User: An isoleucine flanked by valines, alanines and lysines marks a mostly helical site on my target, the bacterial large ribosomal subunit protein uL18.

Target: MPATSSRQLRHRRLRKKVSGTAERPRLAIHFSGHHITAQVIDDHTGLTLASVHTTEEQFRKEKESRPNVVTSIKVGKLIAERGLAKKIKKIVFDRGGFNYHGKVKALADAARAAGFEF

Starting minibinder: SRRRRIRRALRRARRLLRRLGRRPSDEDVDEVYDIIQEYADAVGVSAEFLLRVFGGIPELAGVRDRRSLRRIARRDPRAIRRVLRDFVELALQ

This is the structural model for those sequences.
């Protein structure tokens, strides 16, 4: 693929310092006040290959679907299970600026325990 | 409630962590397993899985019962303290 201007290429690299491919997609996480979202993304195509949102029925049935460690463990387990079902094992973890403690750590550790490599 | 069950497991864990020696007894190791099992039951995952999550070491990947946890404890007694510390730090956050 021919390069665009060097400024545009540098800008793209800075924007993609955590970037996923089809072979090693990006596990992106987001914690809101009420929910957790986890996505496995191929940044090359812009496609989300697998996702978990705590708005899903299984989390709503549980009284404690808030973004805490319990929910983070379940999300991490489930996103890894869904990714593995689509033959995705190697990922790049994108904590989205959140510190690697508490909930973020629990989610990542659960995803790793469930079979994601990173 | 789930929260009350988790708080009870946490109180047990904190008490055990305070008295845990460098070489935990078989009884202490069994108590660690039982605490993790109680939390696992309350949250709807297996104790096996949680032991892989807490403690952060590959040797815990094969733990399926009290006996297998005792084997880990004999080889690496500090793993038991790490599981308890991680649990206490994380379980209610």
């Amino acid at each position: 693929m021919p390069a665009t201007s060097s400024r545009q290429l540098r800008h793209r690299r800075l924007r993609k310092k955590v970037s996923g491919t089809a072979e090693r997609p990006r596990l992106a996480i987001h914690f809101s006040g009420h929910h957790i979202t986890a996505q496995v993304i191929d940044d090359h195509t812009g496609l989300t290959l697998a996702s978990v949102h705590t708005t899903e029925e299984q989390f709503r049935k549980e009284k404690e679907s808030r973004p805490n460690v319990v929910t983070s463990i379940k999300v991490g387990k489930l996103i890894a299970e869904r990714g593995l079902a689509k033959k995705i094992k190697k990922i790049v973890f994108d904590r989205g600026g959140f510190n690697y403690h508490g909930k973020v750590k629990a989610l990542a550790d659960a995803a790793r325990a469930a079979g994601f490599e990173f | 409630s789930r929260r009350r069950r988790i708080r009870r497991a946490l109180r047990r864990a904190r008490r055990l962590l305070r008295r845990l020696g460098r070489r935990p007894s078989d009884e202490d190791v069994d108590e660690v397993y039982d605490i993790i099992q109680e939390y696992a039951d309350a949250v709807g995952v297996s104790a096996e899985f949680l032991l892989r999550v807490f403690g952060g070491i590959p040797e815990l990947a094969g733990v399926r019962d009290r006996r297998s946890l005792r084997r880990i404890a004999r080889r690496d007694p500090r793993a038991i303290r790490r599981v308890l510390r991680d649990f206490v730090e994380l379980a209610l956050q």

How do they meet?

Advisor: All structures and outcomes here are computed, not measured. Binder Leu50 rests on that isoleucine, target Ile73, while binder Phe49 and Val53 cover a neighbouring alanine patch. Binder Val43, Leu90 and Gln93 gather around target Val69 and Val70.

User: Binder Phe49 touches target Lys77, Ala110, Ala113 and Ala114, and binder Leu90 touches target Val69 and Gly102. Could Phe49 to Met with Leu90 to Gln boost binding?

Advisor: No, predicted binding falls. The binder shifts, Met49 meets target Ile73, Asp109 and Ala110, and Gln90 only grazes Val69. Either replacement may weaken the nonpolar fit.

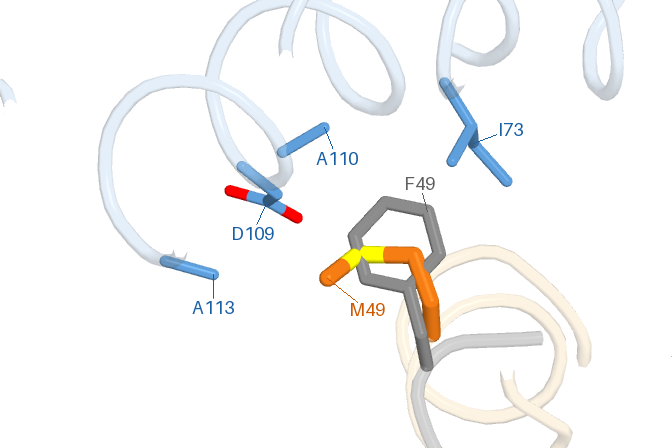
Phe49 to Met near target Ile73, Asp109, Ala110 and Ala113 (blue), old side chain gray and new orange, with the old binder overlaid on the new pose. Only one of the repeated predictions is pictured each time, with dashes for its possible hydrogen bonds; the text goes by what most predictions agree on, which may be fewer bonds.

User: Binder Arg2 lies against target Glu64 near Lys74, and binder Arg52 hydrogen-bonds to target Ala113's backbone. Is Arg2 to Asn with Arg52 to Ser worth synthesizing?

Advisor: No, it is predicted to bind far worse. No reliable placement emerges, perhaps because the shorter side chains cannot reach those partners.

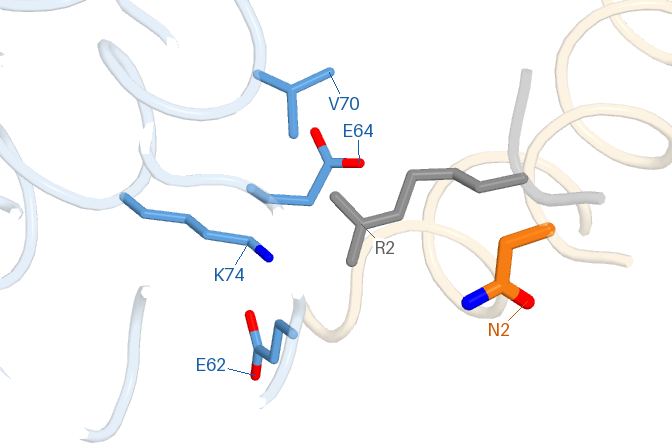
Arg2 to Asn, with target Glu62, Glu64, Val70 and Lys74.

User: Binder Asp26 has no lasting target contact, and Asp86 brushes target Lys105. Real talk, is Asp26 to Glu with Asp86 to Asn bad news?

Advisor: No, predicted binding rises greatly, making this the parent sequence. Neither new residue holds a contact, though binder Val53 gains target Asp109. The contacts hardly explain so large a gain.

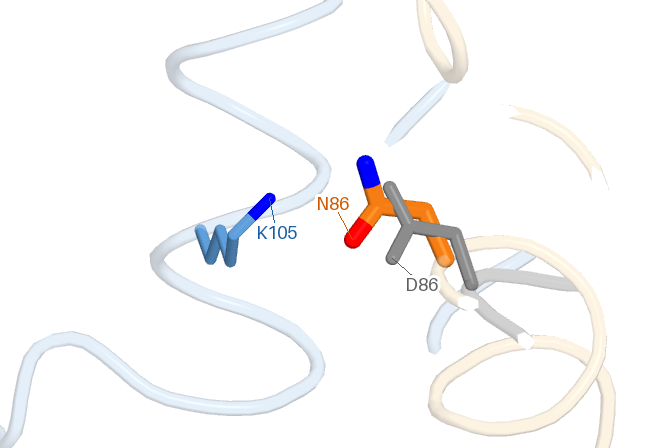
Asp86 to Asn, with target Lys105.

User: Binder Leu90 now rests on target Gly102. Does Leu90 to Tyr strengthen, weaken or preserve binding?

Advisor: It weakens it greatly, by this prediction. Tyr90 hydrogen-bonds to target Lys105 and Asp109, but backbone hydrogen bonds from binder Val43 to target Lys74 and binder Gln93 to target Val69 disappear. The larger ring may pry them apart.

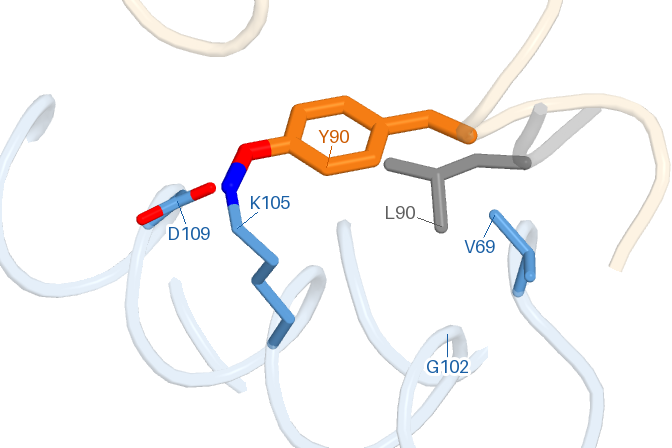
Leu90 to Tyr, with target Val69, Gly102, Lys105 and Asp109.

User: Here binder Arg52 only skims target Ala113. Is the Arg52 to Met variant a poorer binder than the parent sequence?

Advisor: Yes, far poorer as modelled, although Met52 settles against Ala113. Its inability to donate a side-chain hydrogen bond may matter.

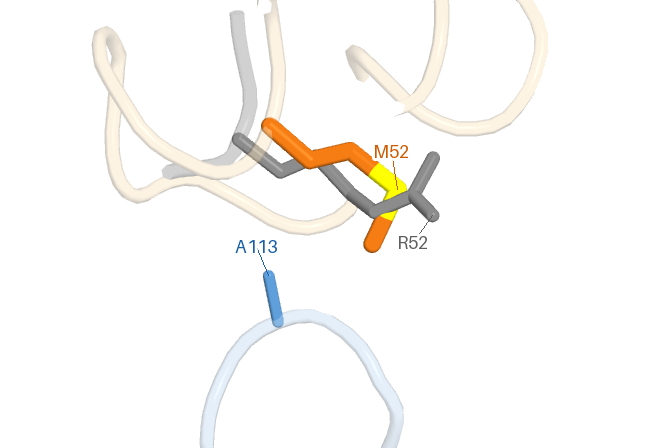
Arg52 to Met, with target Ala113.

User: Binder Phe54 grazes target Ile73. Is binding lower or higher after Phe54 to Asn?

Advisor: Much lower in the prediction, with no dependable pose. Given its light contact, the ring may mainly support the binder's own fold.

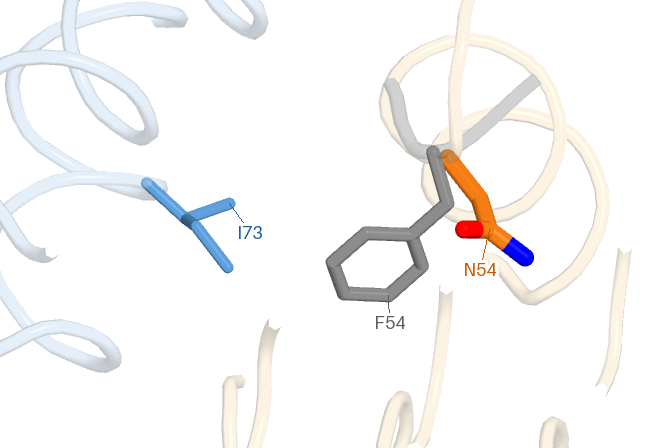
Phe54 to Asn, with target Ile73.

User: Binder Val43 touches target Val70, and its backbone hydrogen-bonds to target Lys74. Could Val43 to Ile boost binding?

Advisor: Yes, predicted binding improves, and Ile43 joins the parent sequence. Both contacts persist, so the extra carbon may simply fit Val70 more snugly.

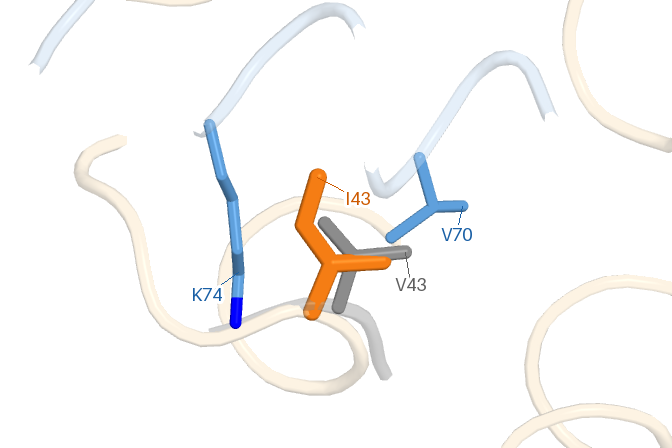
Val43 to Ile, with target Val70 and Lys74.

User: Binder Asn86 now brushes target Lys105. Is the Asn86 to Asp variant worth making for tighter binding?

Advisor: No, it is expected to bind worse, despite a new salt bridge with Lys105. Perhaps pairing the charges does not repay their loss of water. This suggests Asn86 contributes to the earlier paired gain.

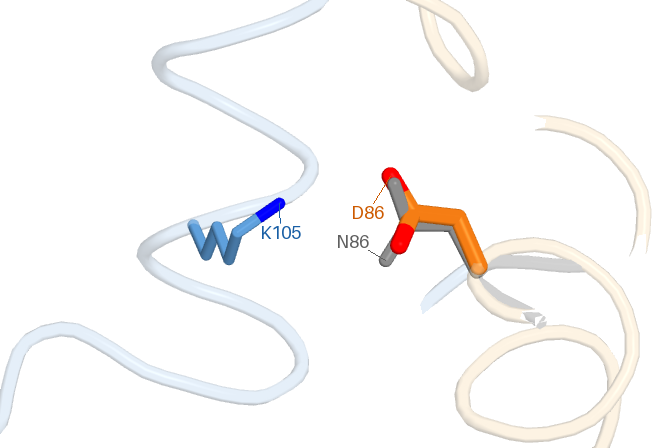
Asn86 to Asp, with target Lys105.

User: Binder Phe49 covers target Lys77 and the alanine patch, and binder Val53 meets target Asp109 and Ala110. Is Phe49 to Val with Val53 to Phe bad news?

Advisor: Yes, predicted binding suffers badly, and the binder's placement becomes uncertain. Large and small side chains apparently cannot trade places here.

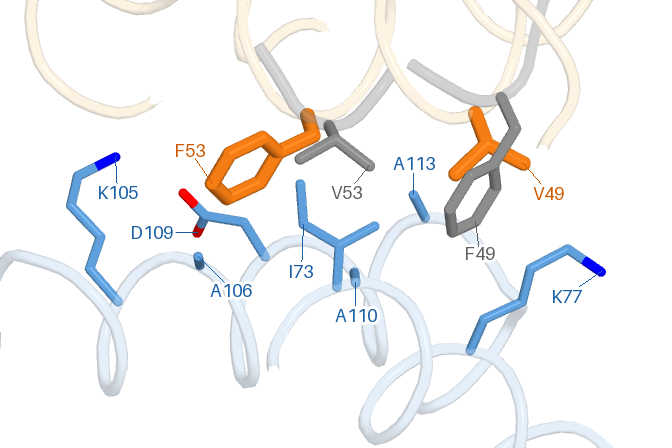
Phe49 to Val and Val53 to Phe, overlaid on the earlier pose, with target Ile73, Lys77, Asp109, Ala110 and Ala113.

User: Binder Gln93 lies against target Val69, their backbones hydrogen-bonded. What is your best estimate for Gln93 to Asn?

Advisor: It weakens binding, by this prediction. Asn93 loses that bond and only skims target Val69 and Gly102. The shorter side chain may seat the binder's tail less well.

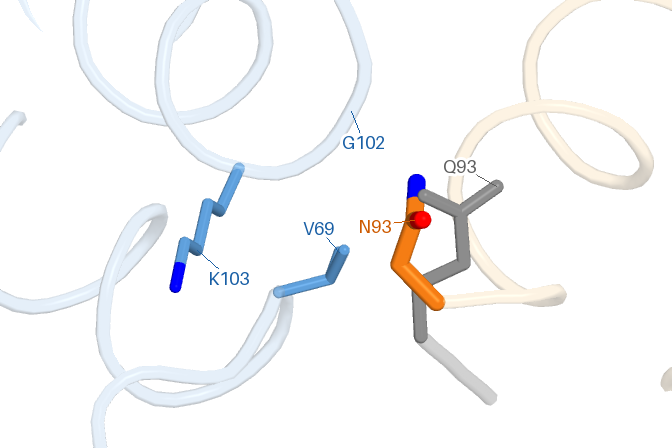
Gln93 to Asn, with target Val69, Gly102 and Lys103.

User: Binder Arg2 now forms a salt bridge with target Glu64, while binder Phe49 covers its usual patch. Does Arg2 to Asn with Phe49 to Tyr make a poorer binder?

Advisor: Yes, far poorer as computed. Asn2 loses steady contact, while Tyr49 keeps the ring's contacts and hydrogen-bonds to target Ala110's backbone. The lost bridge or a partly buried hydroxyl could be responsible.

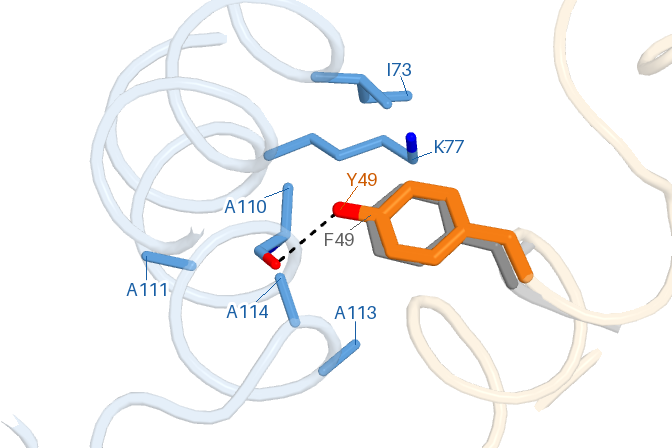
Phe49 to Tyr, with target Lys77, Ala110, Ala113 and Ala114.

User: With binder Phe49 on the alanine patch and Phe54 brushing target Ile73, is binding lower or higher after Phe49 to Leu and Phe54 to Met?

Advisor: Far lower as modelled, with no trustworthy pose. Both replacements are nonpolar, suggesting that ring shape or bulk matters at one position or both.

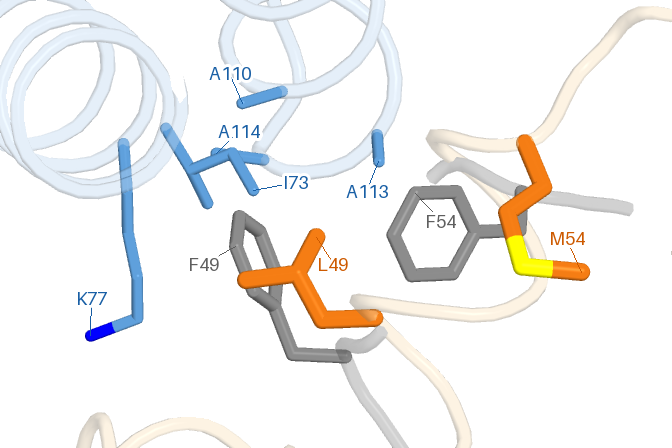
Phe49 to Leu and Phe54 to Met, with target Ile73, Lys77, Ala110, Ala113 and Ala114.

User: Binder Phe49 touches target Lys77 as well as the alanines. Could Phe49 to Glu boost binding?

Advisor: No, predicted binding drops sharply, and no convincing complex forms. A carboxylate probably suits the nonpolar patch poorly, even beside a lysine.

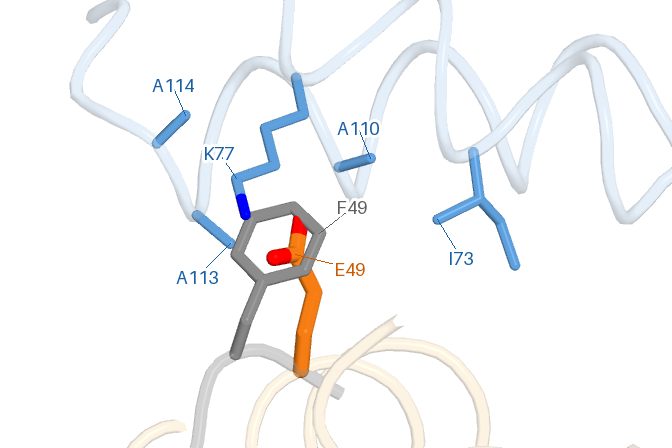
Phe49 to Glu, with target Ile73, Lys77, Ala110, Ala113 and Ala114.

User: Binder Ile43 contacts target Val70 and Lys74, and binder Phe54 skims target Ile73. Is Ile43 to Glu with Phe54 to Ser worth synthesizing?

Advisor: No, it is expected to bind far worse, and its pose is unresolved. Losing Phe54 may suffice, as with Asn54, so the effect of Glu43 is unclear.

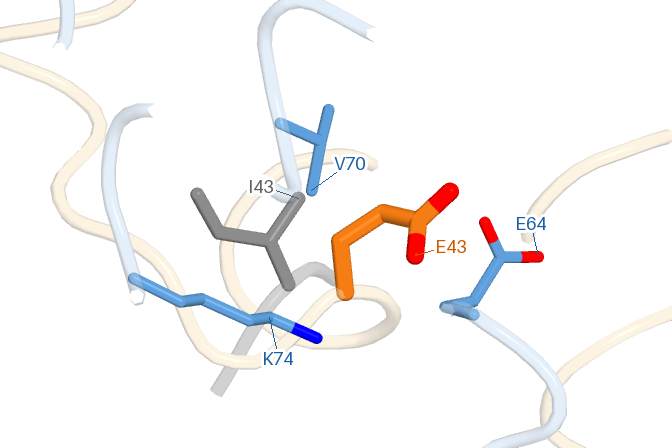
Ile43 to Glu, with target Glu64, Val70 and Lys74.

User: Ile57, in a binder loop, leans on target Ala113. Is Ile57 to Ala bad news?

Advisor: No, predicted binding rises, and Ala57 enters the parent sequence. It only brushes target Arg112 and Ala113. Less bulk may let the adjoining binder helix settle better.

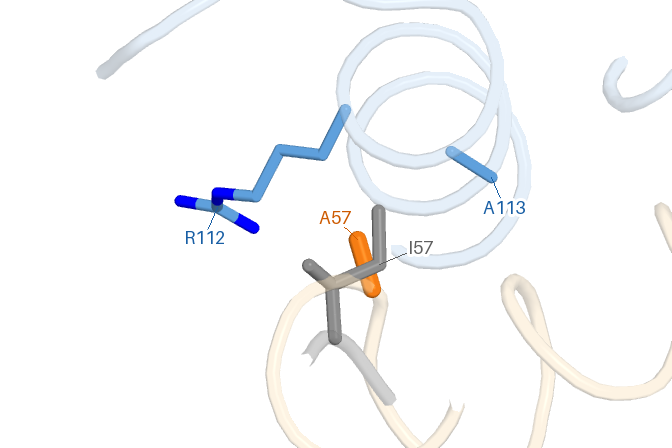
Ile57 to Ala, with target Arg112 and Ala113.

User: Binder Val45, in a loop, grazes target Lys74 and Lys77, and binder Leu90 touches target Val69 and Gly102. Does Val45 to Glu with Leu90 to Trp strengthen, weaken or preserve binding?

Advisor: It weakens it, by this prediction. Glu45 forms a salt bridge with Lys77, and Trp90 spans target Val69, Lys105, Ala106 and Asp109, but binder Gln93 lets go of Val69. As with Tyr90, bulk may be responsible, though Trp90 is not tested alone.

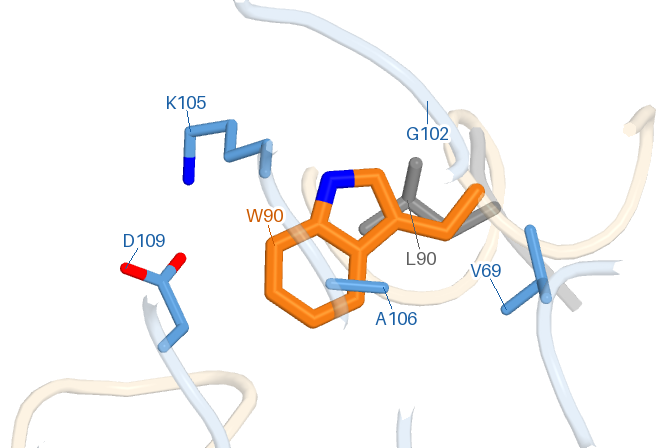
Leu90 to Trp, with target Val69, Gly102, Lys105, Ala106 and Asp109.

User: Which design comes out best?

Advisor: The one combining Asp26 to Glu, Val43 to Ile, Ile57 to Ala and Asp86 to Asn. It is predicted to bind far better than the start, with a confidently modelled interface.

Final sequence: SRRRRIRRALRRARRLLRRLGRRPSEEDVDEVYDIIQEYADAIGVSAEFLLRVFGGAPELAGVRDRRSLRRIARRDPRAIRRVLRNFVELALQ

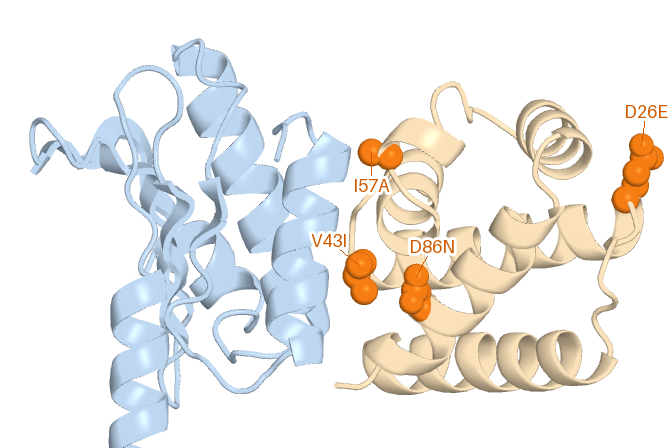
The final complex, target pale blue and binder pale orange, with changed side chains as orange spheres.

User: What does this target want from a binder?

Advisor: The predictions favor closely fitted nonpolar side chains: Phe49 and Val53 on the target's alanine patch, Leu50 on target Ile73, Ile43 on target Val70, and Leu90 against target Val69 and Gly102. Around these, the favored design links Arg2 to target Glu64, Arg52 to target Ala113's backbone, and the backbones of Ile43 and Gln93 to target Lys74 and Val69, respectively.

They also favor the binder's aromatic Phe54, small Ala57 and neutral Asn86, despite little direct contact. They argue against a negative charge at 49 or 86, small polar residues at 54, and large rings at 90. Added salt bridges and hydrogen bonds do not guarantee better predicted binding, especially when backbone bonds are lost in exchange.